# Editing a nanobody against a single-stranded DNA-binding protein

The target is a single-stranded DNA-binding protein from Bacteroidota.

Target sequence: MSTLRNKVQLVGHLGNDPLIKTTSTGTNYSVLRLATNDLFKNKAGEWVEEVQWHTLVVWGNQNNTIEKKCQRGTKLMVEGKLTYRNYENADGVKQYVTEIKVDNFMVLSESNGAKEDSPKLPDETEDDLPF

Starting nanobody binder, numbered sequentially along the chain: QVQLVESGGGSVQAGGSLRLSCAASGKTSSVWLIGWFRQAPGKEREGVAALNLLSGKTYYADSVKGRFTVSLDNAKNTVYLQMNSLKPEDTALYYCAAFRPSGGTVTISSEDSYWGQGTQVTVSA

Predicted complex (target, then binder):
Amino acid sequence: MSTLRNKVQLVGHLGNDPLIKTTSTGTNYSVLRLATNDLFKNKAGEWVEEVQWHTLVVWGNQNNTIEKKCQRGTKLMVEGKLTYRNYENADGVKQYVTEIKVDNFMVLSESNGAKEDSPKLPDETEDDLPF
Amino acid sequence: QVQLVESGGGSVQAGGSLRLSCAASGKTSSVWLIGWFRQAPGKEREGVAALNLLSGKTYYADSVKGRFTVSLDNAKNTVYLQMNSLKPEDTALYYCAAFRPSGGTVTISSEDSYWGQGTQVTVSA
């Protein structure tokens, strides 16, 4: 029940090479831009791309994987929570930011697709299982 | 850096069926959309059907809804266009195209797209 109160799942492409930052207390974090795309027909009947940009915030040890496996264009599946914050810019104008705090992510493999043909399940060491 | 090869075109009588294939290779991980387009003599190229590779959502021109179906075989990096109940007005050169995200443009353009050479479909009365 609690997971249904604030949950976002997105699949898209990264718009930036990751930059891993560290807080004063030593926690790693990064801010990523993820594009999700849709197609629609405009009034003239033309097919047009609609791109929605999402700001992702990734905390802690997950950034090891991001640093090693992610770059601009990487296809990524994320799960997390919507967060809202605001601040005043240098002109005193209140700014509103919507971010997704990433709980889990999966780097989706490229088309090189591991062409791995060994879809074999784990070794027979699992044959003690009741199934 | 994406190569597309269409196949499956040919001649068929009205009411018949054909299945077009679009095999993709190269750096396909950055592609978000694969679409089928067609161009009849003297006409502009038009979108026929498309598949969003991330969401699985499909899109169809009104003239083909209910008759054409687009699908994907991930294992073969191949997109299919199943064309049923073909009509003479479906006669055209059919192209598949792959699109990378264009960064907020509202129009699908050739700038971030890759196109095959096309396959002819001819539907006789």

Every structure and binding outcome here comes from computational prediction, not measurement.

## The CDR1 loop

Problem: Binder Trp32 packs against target Asn37, Asp38, Leu39 and Glu49. Assume W32F were introduced. Is binding predicted to drop?

Solution: Yes, sharply, so the starting design remains the running best. The mutant has no reliable placement on the target. Phenylalanine's smaller ring probably cannot span the same patch.

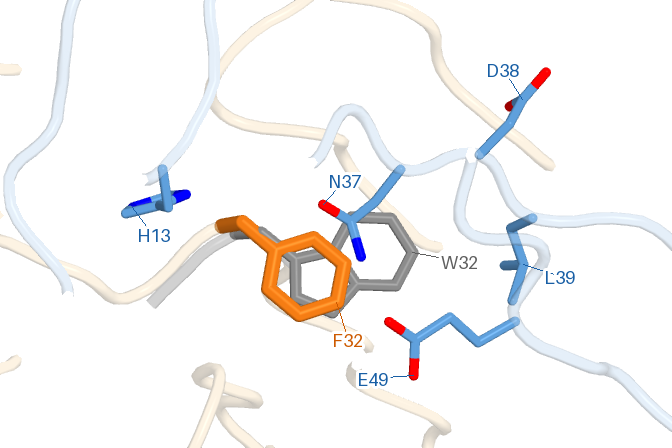
W32F overlaid on the earlier pose near target Asn37, Asp38, Leu39 and Glu49, with the old side chain gray, the new one orange and target residues blue. Only one of the repeated predictions is pictured each time, with dashes for its possible hydrogen bonds; the discussion ignores those that don't recur across predictions.

Problem: Is predicted binding lower or higher after W32H, at that same packing site?

Solution: Much lower, again without a dependable pose. Histidine keeps a ring nitrogen but loses bulk, suggesting that tryptophan's broad surface matters.

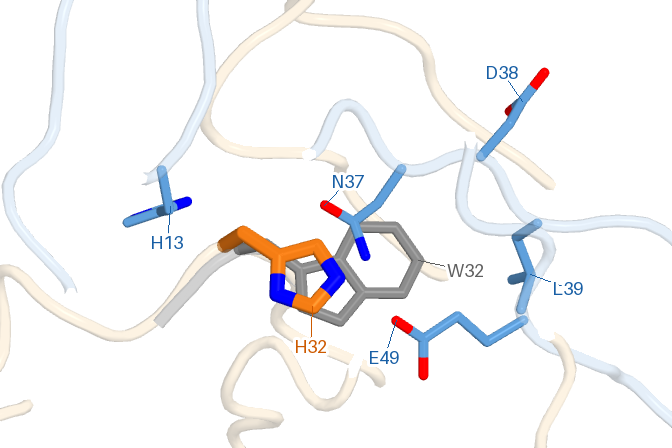
W32H overlaid on the earlier pose beside target Asn37, Asp38, Leu39 and Glu49.

Problem: Binder Gly26 has no lasting target contact. How would you characterise the predicted outcome of G26E?

Solution: Impaired binding, with an uncertain pose. Contacts do not explain this, though the loop may need glycine's flexibility.

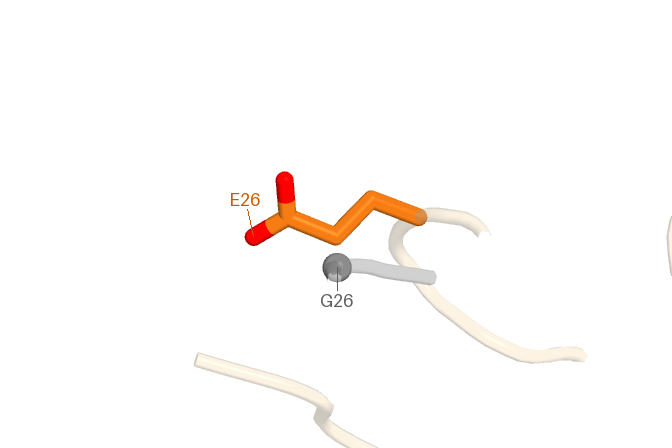
G26E overlaid on the earlier pose, with no target residue close enough to draw.

## The CDR3 loop

Problem: Binder Arg100 only grazes target Glu49. Assume R100N were introduced. Is binding predicted to drop?

Solution: Yes, steeply, and no trustworthy pose emerges. So faint a contact hardly accounts for the loss. Arginine may support the loop or complement the target's acidic residues.

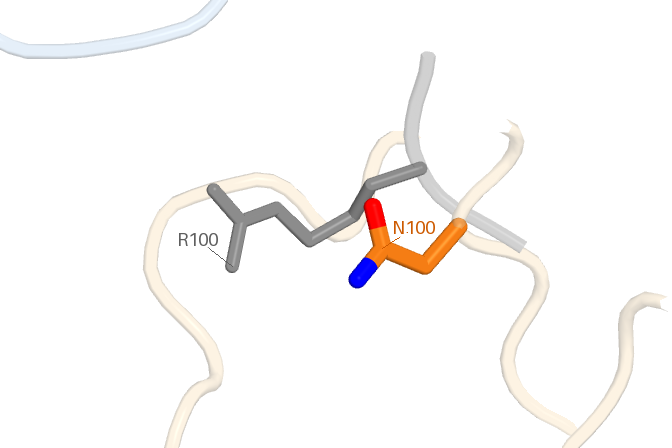
R100N, with no target residue close enough to draw.

Problem: Binder Thr107 brushes target Trp47 and Val48. Is predicted binding lower or higher after T107V?

Solution: Higher, and this mutant becomes the running best. Val107 packs on target Glu46. Elsewhere, binder Phe37 gains packing on target Trp47, binder Pro101 on target His13, and binder Gly103 forms a backbone hydrogen bond to target Trp53. Swapping a hydroxyl for a methyl at nearly constant size probably seats the loop better.

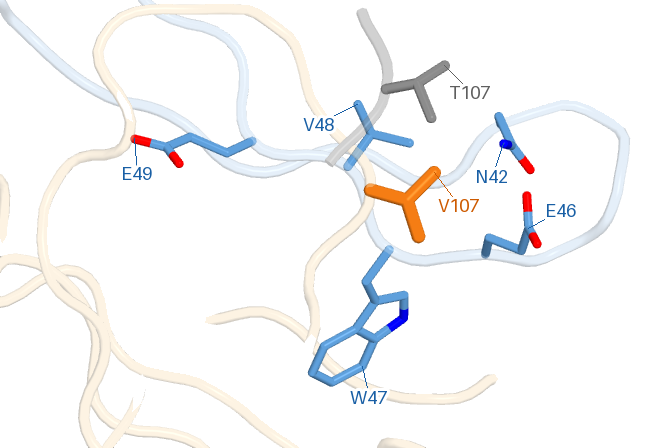
T107V beside target Glu46, Trp47 and Val48.

Problem: Binder Val107 now rests on target Glu46. How would you characterise the predicted outcome of V107I?

Solution: Impaired binding, so valine stays. Ile107 still packs on Glu46, but binder Gly103 loses its bond to target Trp53, and binder Thr105 loses its packing on target Phe40. The extra carbon may nudge the loop out of place.

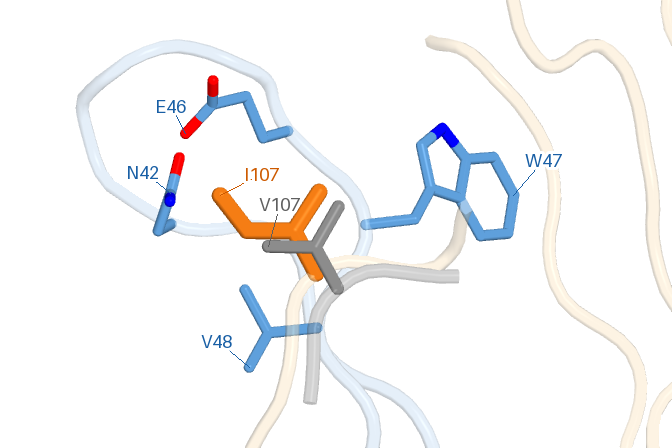
V107I beside target Glu46, Trp47 and Val48.

Problem: Binder Gly104 lies in faint contact with target Glu49 and Val51. Assume G104F were introduced. Is binding predicted to drop?

Solution: Yes, heavily, leaving no credible pose. A rigid, nonpolar ring may be a poor match for this partly charged spot.

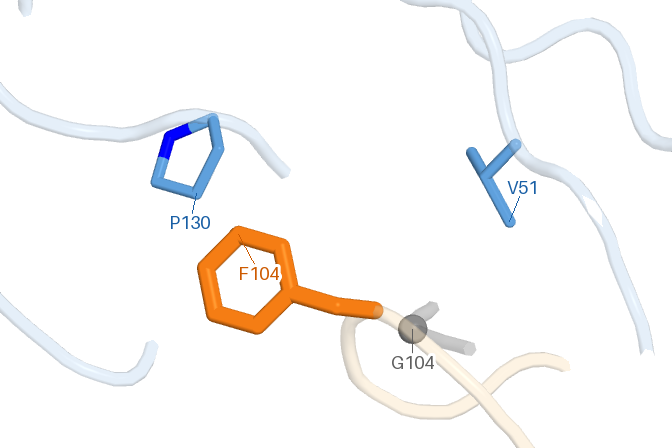
G104F near target Val51 and Pro130.

## CDR2 and the middle of CDR3

Problem: In CDR2, binder Tyr59 hydrogen-bonds to target Asp38 and packs on target Leu39. Is predicted binding lower or higher after Y59L?

Solution: Far lower, and the mutant cannot be placed with confidence. Leucine lacks both the hydroxyl and the flat ring, so it probably gives up the bond and fits less well.

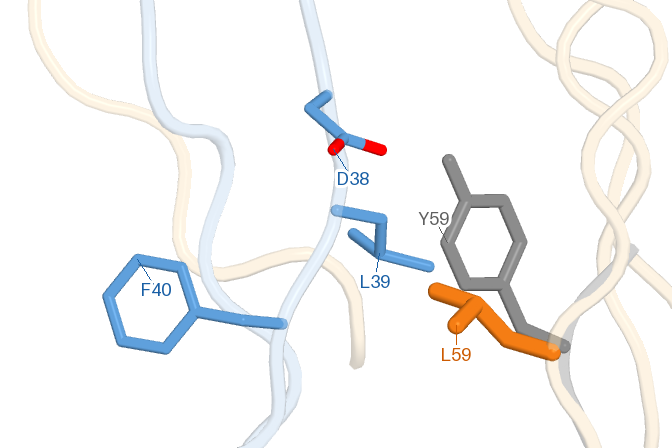
Y59L overlaid on the earlier pose beside target Asp38, Leu39 and Phe40.

Problem: In CDR3, binder Thr105 packs on target Phe40. How would you characterise the predicted outcome of T105R?

Solution: Severely impaired binding, with no reliable pose. Despite the target glutamates nearby, arginine may be too long for a site that holds a compact threonine.

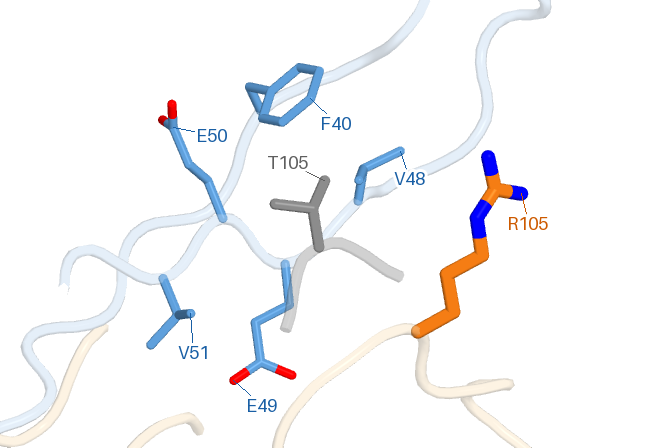
T105R overlaid on the earlier pose near target Phe40, Glu49, Glu50 and Val51.

Problem: Binder Gly104 still only skims target Glu49 and Val51. Assume G104R were introduced. Is binding predicted to drop?

Solution: No, it is predicted to rise, and the running best now carries T107V/G104R. Arg104 only brushes target Glu49, Val51 and Pro122. Binder Thr105 leaves target Phe40 to pack on Glu50 and hydrogen-bond to the Val51 backbone, while binder Ser29 gains packing on target Ser109. Unlike phenylalanine, arginine is flexible and positive, which may suit the acidic surroundings, although no salt bridge appears.

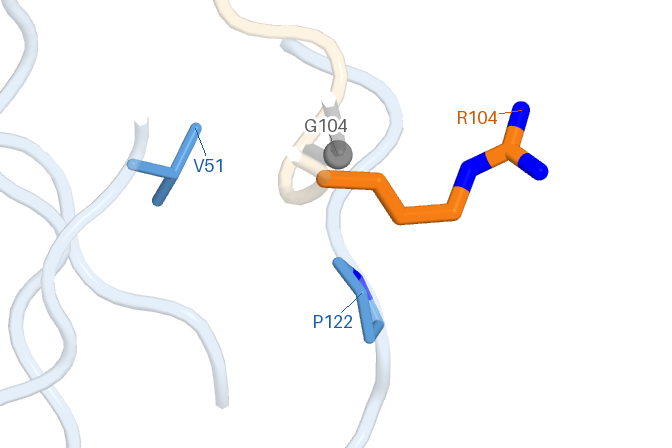
G104R near target Val51 and Pro122.

Problem: In CDR2, binder Leu53 makes glancing contact with target Lys75. Is predicted binding lower or higher after L53I?

Solution: Much lower. Ile53 holds no steady contact, the binder shifts, and its Ser29 no longer packs on target Ser109. Isoleucine branches closer to the backbone, which might distort CDR2.

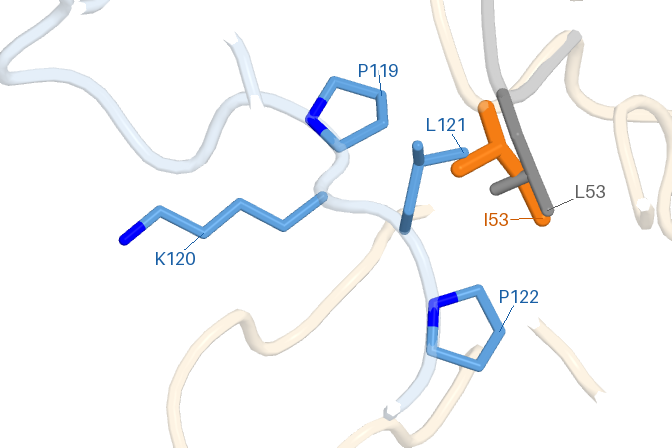
L53I near target Pro119, Lys120, Leu121 and Pro122, with the old binder overlaid on the new pose.

## Where CDR1 and CDR3 meet the target

Problem: In CDR1, binder Ser29 makes backbone hydrogen bonds to target His13 and Glu110, a further hydrogen bond to Glu110, and packs on Ser109. How would you characterise the predicted outcome of S29N?

Solution: Impaired binding. Asn29 loses those bonds and merely grazes target His13, Lys75 and Ser109. The larger amide probably keeps the loop from nestling in.

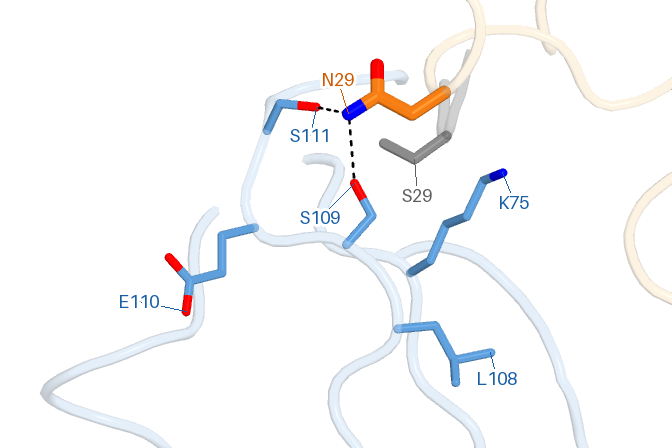
S29N near target Lys75, Ser109 and Glu110.

Problem: In CDR3, binder Arg104 lightly touches target Glu49, Val51 and Pro122. Assume R104S were introduced. Is binding predicted to drop?

Solution: Yes, greatly, and the pose becomes uncertain. Serine lacks arginine's reach and charge, but so does the better-tolerated glycine, so those features cannot be the whole explanation.

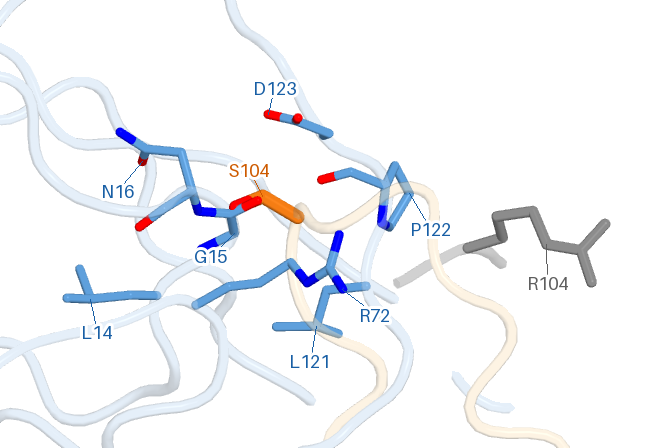
R104S overlaid on the earlier pose near target Arg72, Leu121, Pro122 and Asp123.

Problem: Binder Asp112, in CDR3, has no persistent target contact. Is predicted binding lower or higher after D112Q?

Solution: Neither; it is essentially the same, and the edit is not kept. Gln112 also stays clear of the target, so the charge here seems to matter little.

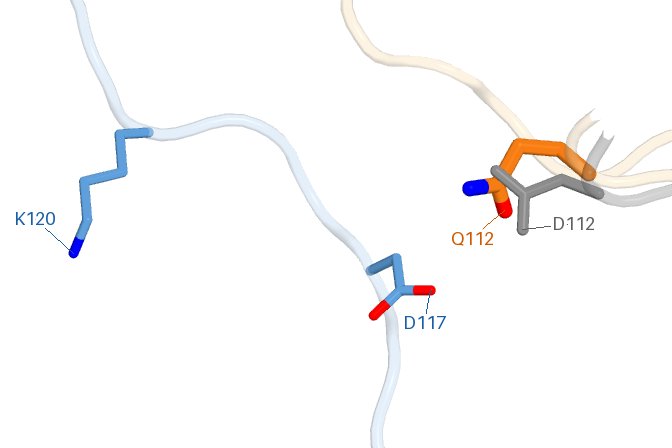
D112Q with target Asp117 and Lys120.

Problem: How would you characterise the predicted outcome of D112I, at the same non-contacting position?

Solution: Essentially unchanged binding, so aspartate stays. Ile112 just reaches target Glu49, apparently too lightly to matter.

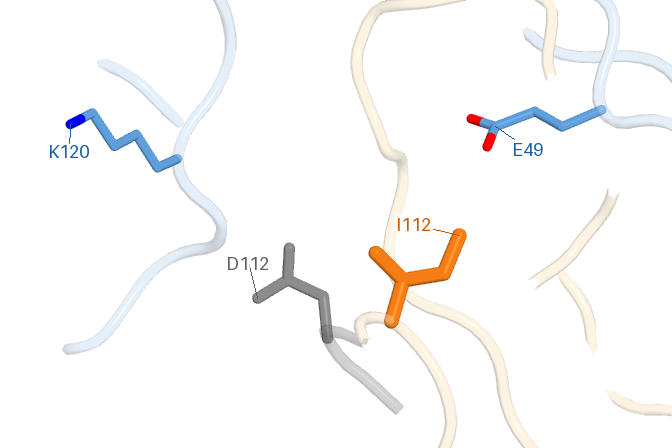
D112I with target Glu49 and Lys120.

Problem: In CDR3, binder Gly103 makes a backbone hydrogen bond to target Trp53. Assume G103D were introduced. Is binding predicted to drop?

Solution: Yes, by a wide margin. That bond survives, but the pose moves. Binder Ser102 loses a hydrogen bond to target Glu49, binder Ile108 its packing on Glu49, and binder Ser29 its packing on target Ser109. Aspartate may strain the loop or bring unwelcome negative charge to an acidic area.

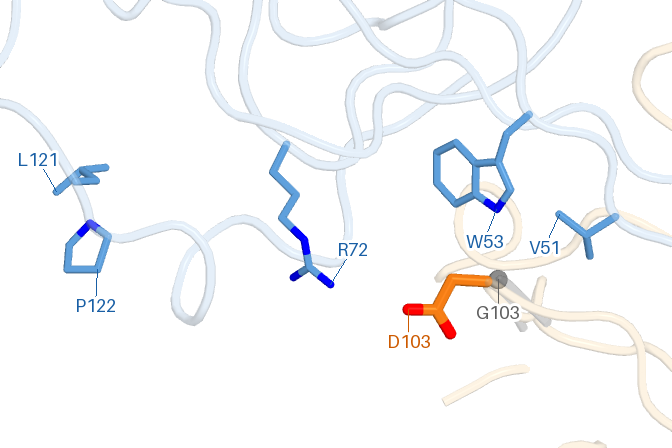
G103D near target Val51, Trp53 and Arg72.

Problem: In CDR1, binder Leu33 packs against target Leu39. Is predicted binding lower or higher after L33R?

Solution: Far lower, with no convincing pose. Arginine probably forces a charge into what was a nonpolar contact between two leucines.

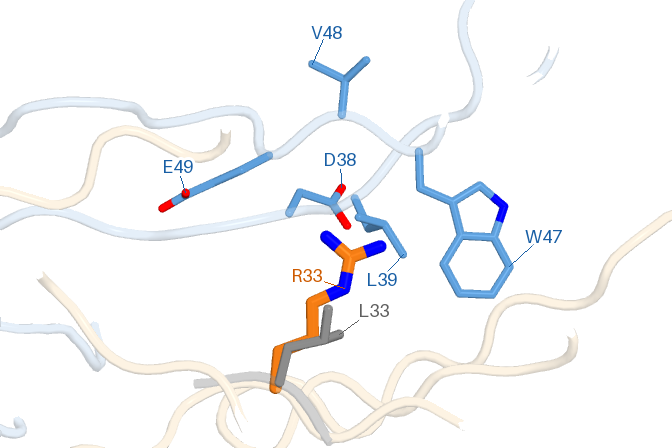
L33R overlaid on the earlier pose near target Asp38, Leu39, Trp47 and Glu49.

## The interface as a whole

The best design overall carries T107V/G104R. It is predicted to bind far better than the start, with a confidently modelled interface.

Final sequence: QVQLVESGGGSVQAGGSLRLSCAASGKTSSVWLIGWFRQAPGKEREGVAALNLLSGKTYYADSVKGRFTVSLDNAKNTVYLQMNSLKPEDTALYYCAAFRPSGRTVVISSEDSYWGQGTQVTVSA

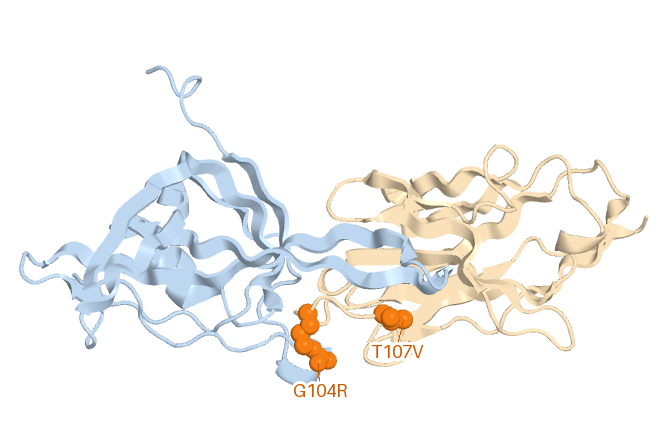
The final complex, with the target pale blue, the binder pale orange and the side chains changed by T107V/G104R as orange spheres.

The predictions favor a binder that covers the target's strands from Asn37 to Trp53. Around target Asp38 and Leu39, they favor the large ring of binder Trp32, nonpolar Leu33 and hydrogen-bonding Tyr59. Binder Lys57 and Asp62, neither of them varied, add salt bridges to target Asp38 and Lys41.

In CDR3, binder Val106 and Ile108 pair their backbones with target Glu49 and Trp47. The predictions favor glycine at binder position 103, a compact threonine at 105, valine at 107, and arginine at 100 and 104. Near target His13 and Glu110, they favor the small, hydrogen-bonding binder Ser29. Binder position 112 tolerates both replacements tried.

They disfavor smaller rings at binder position 32, arginine at 33 or 105, added bulk at 29 or 107, phenylalanine or serine at 104, and acidic residues at 26 or 103. Even binder residues with little contact, such as Gly26 and Leu53, can be costly to replace in these predictions.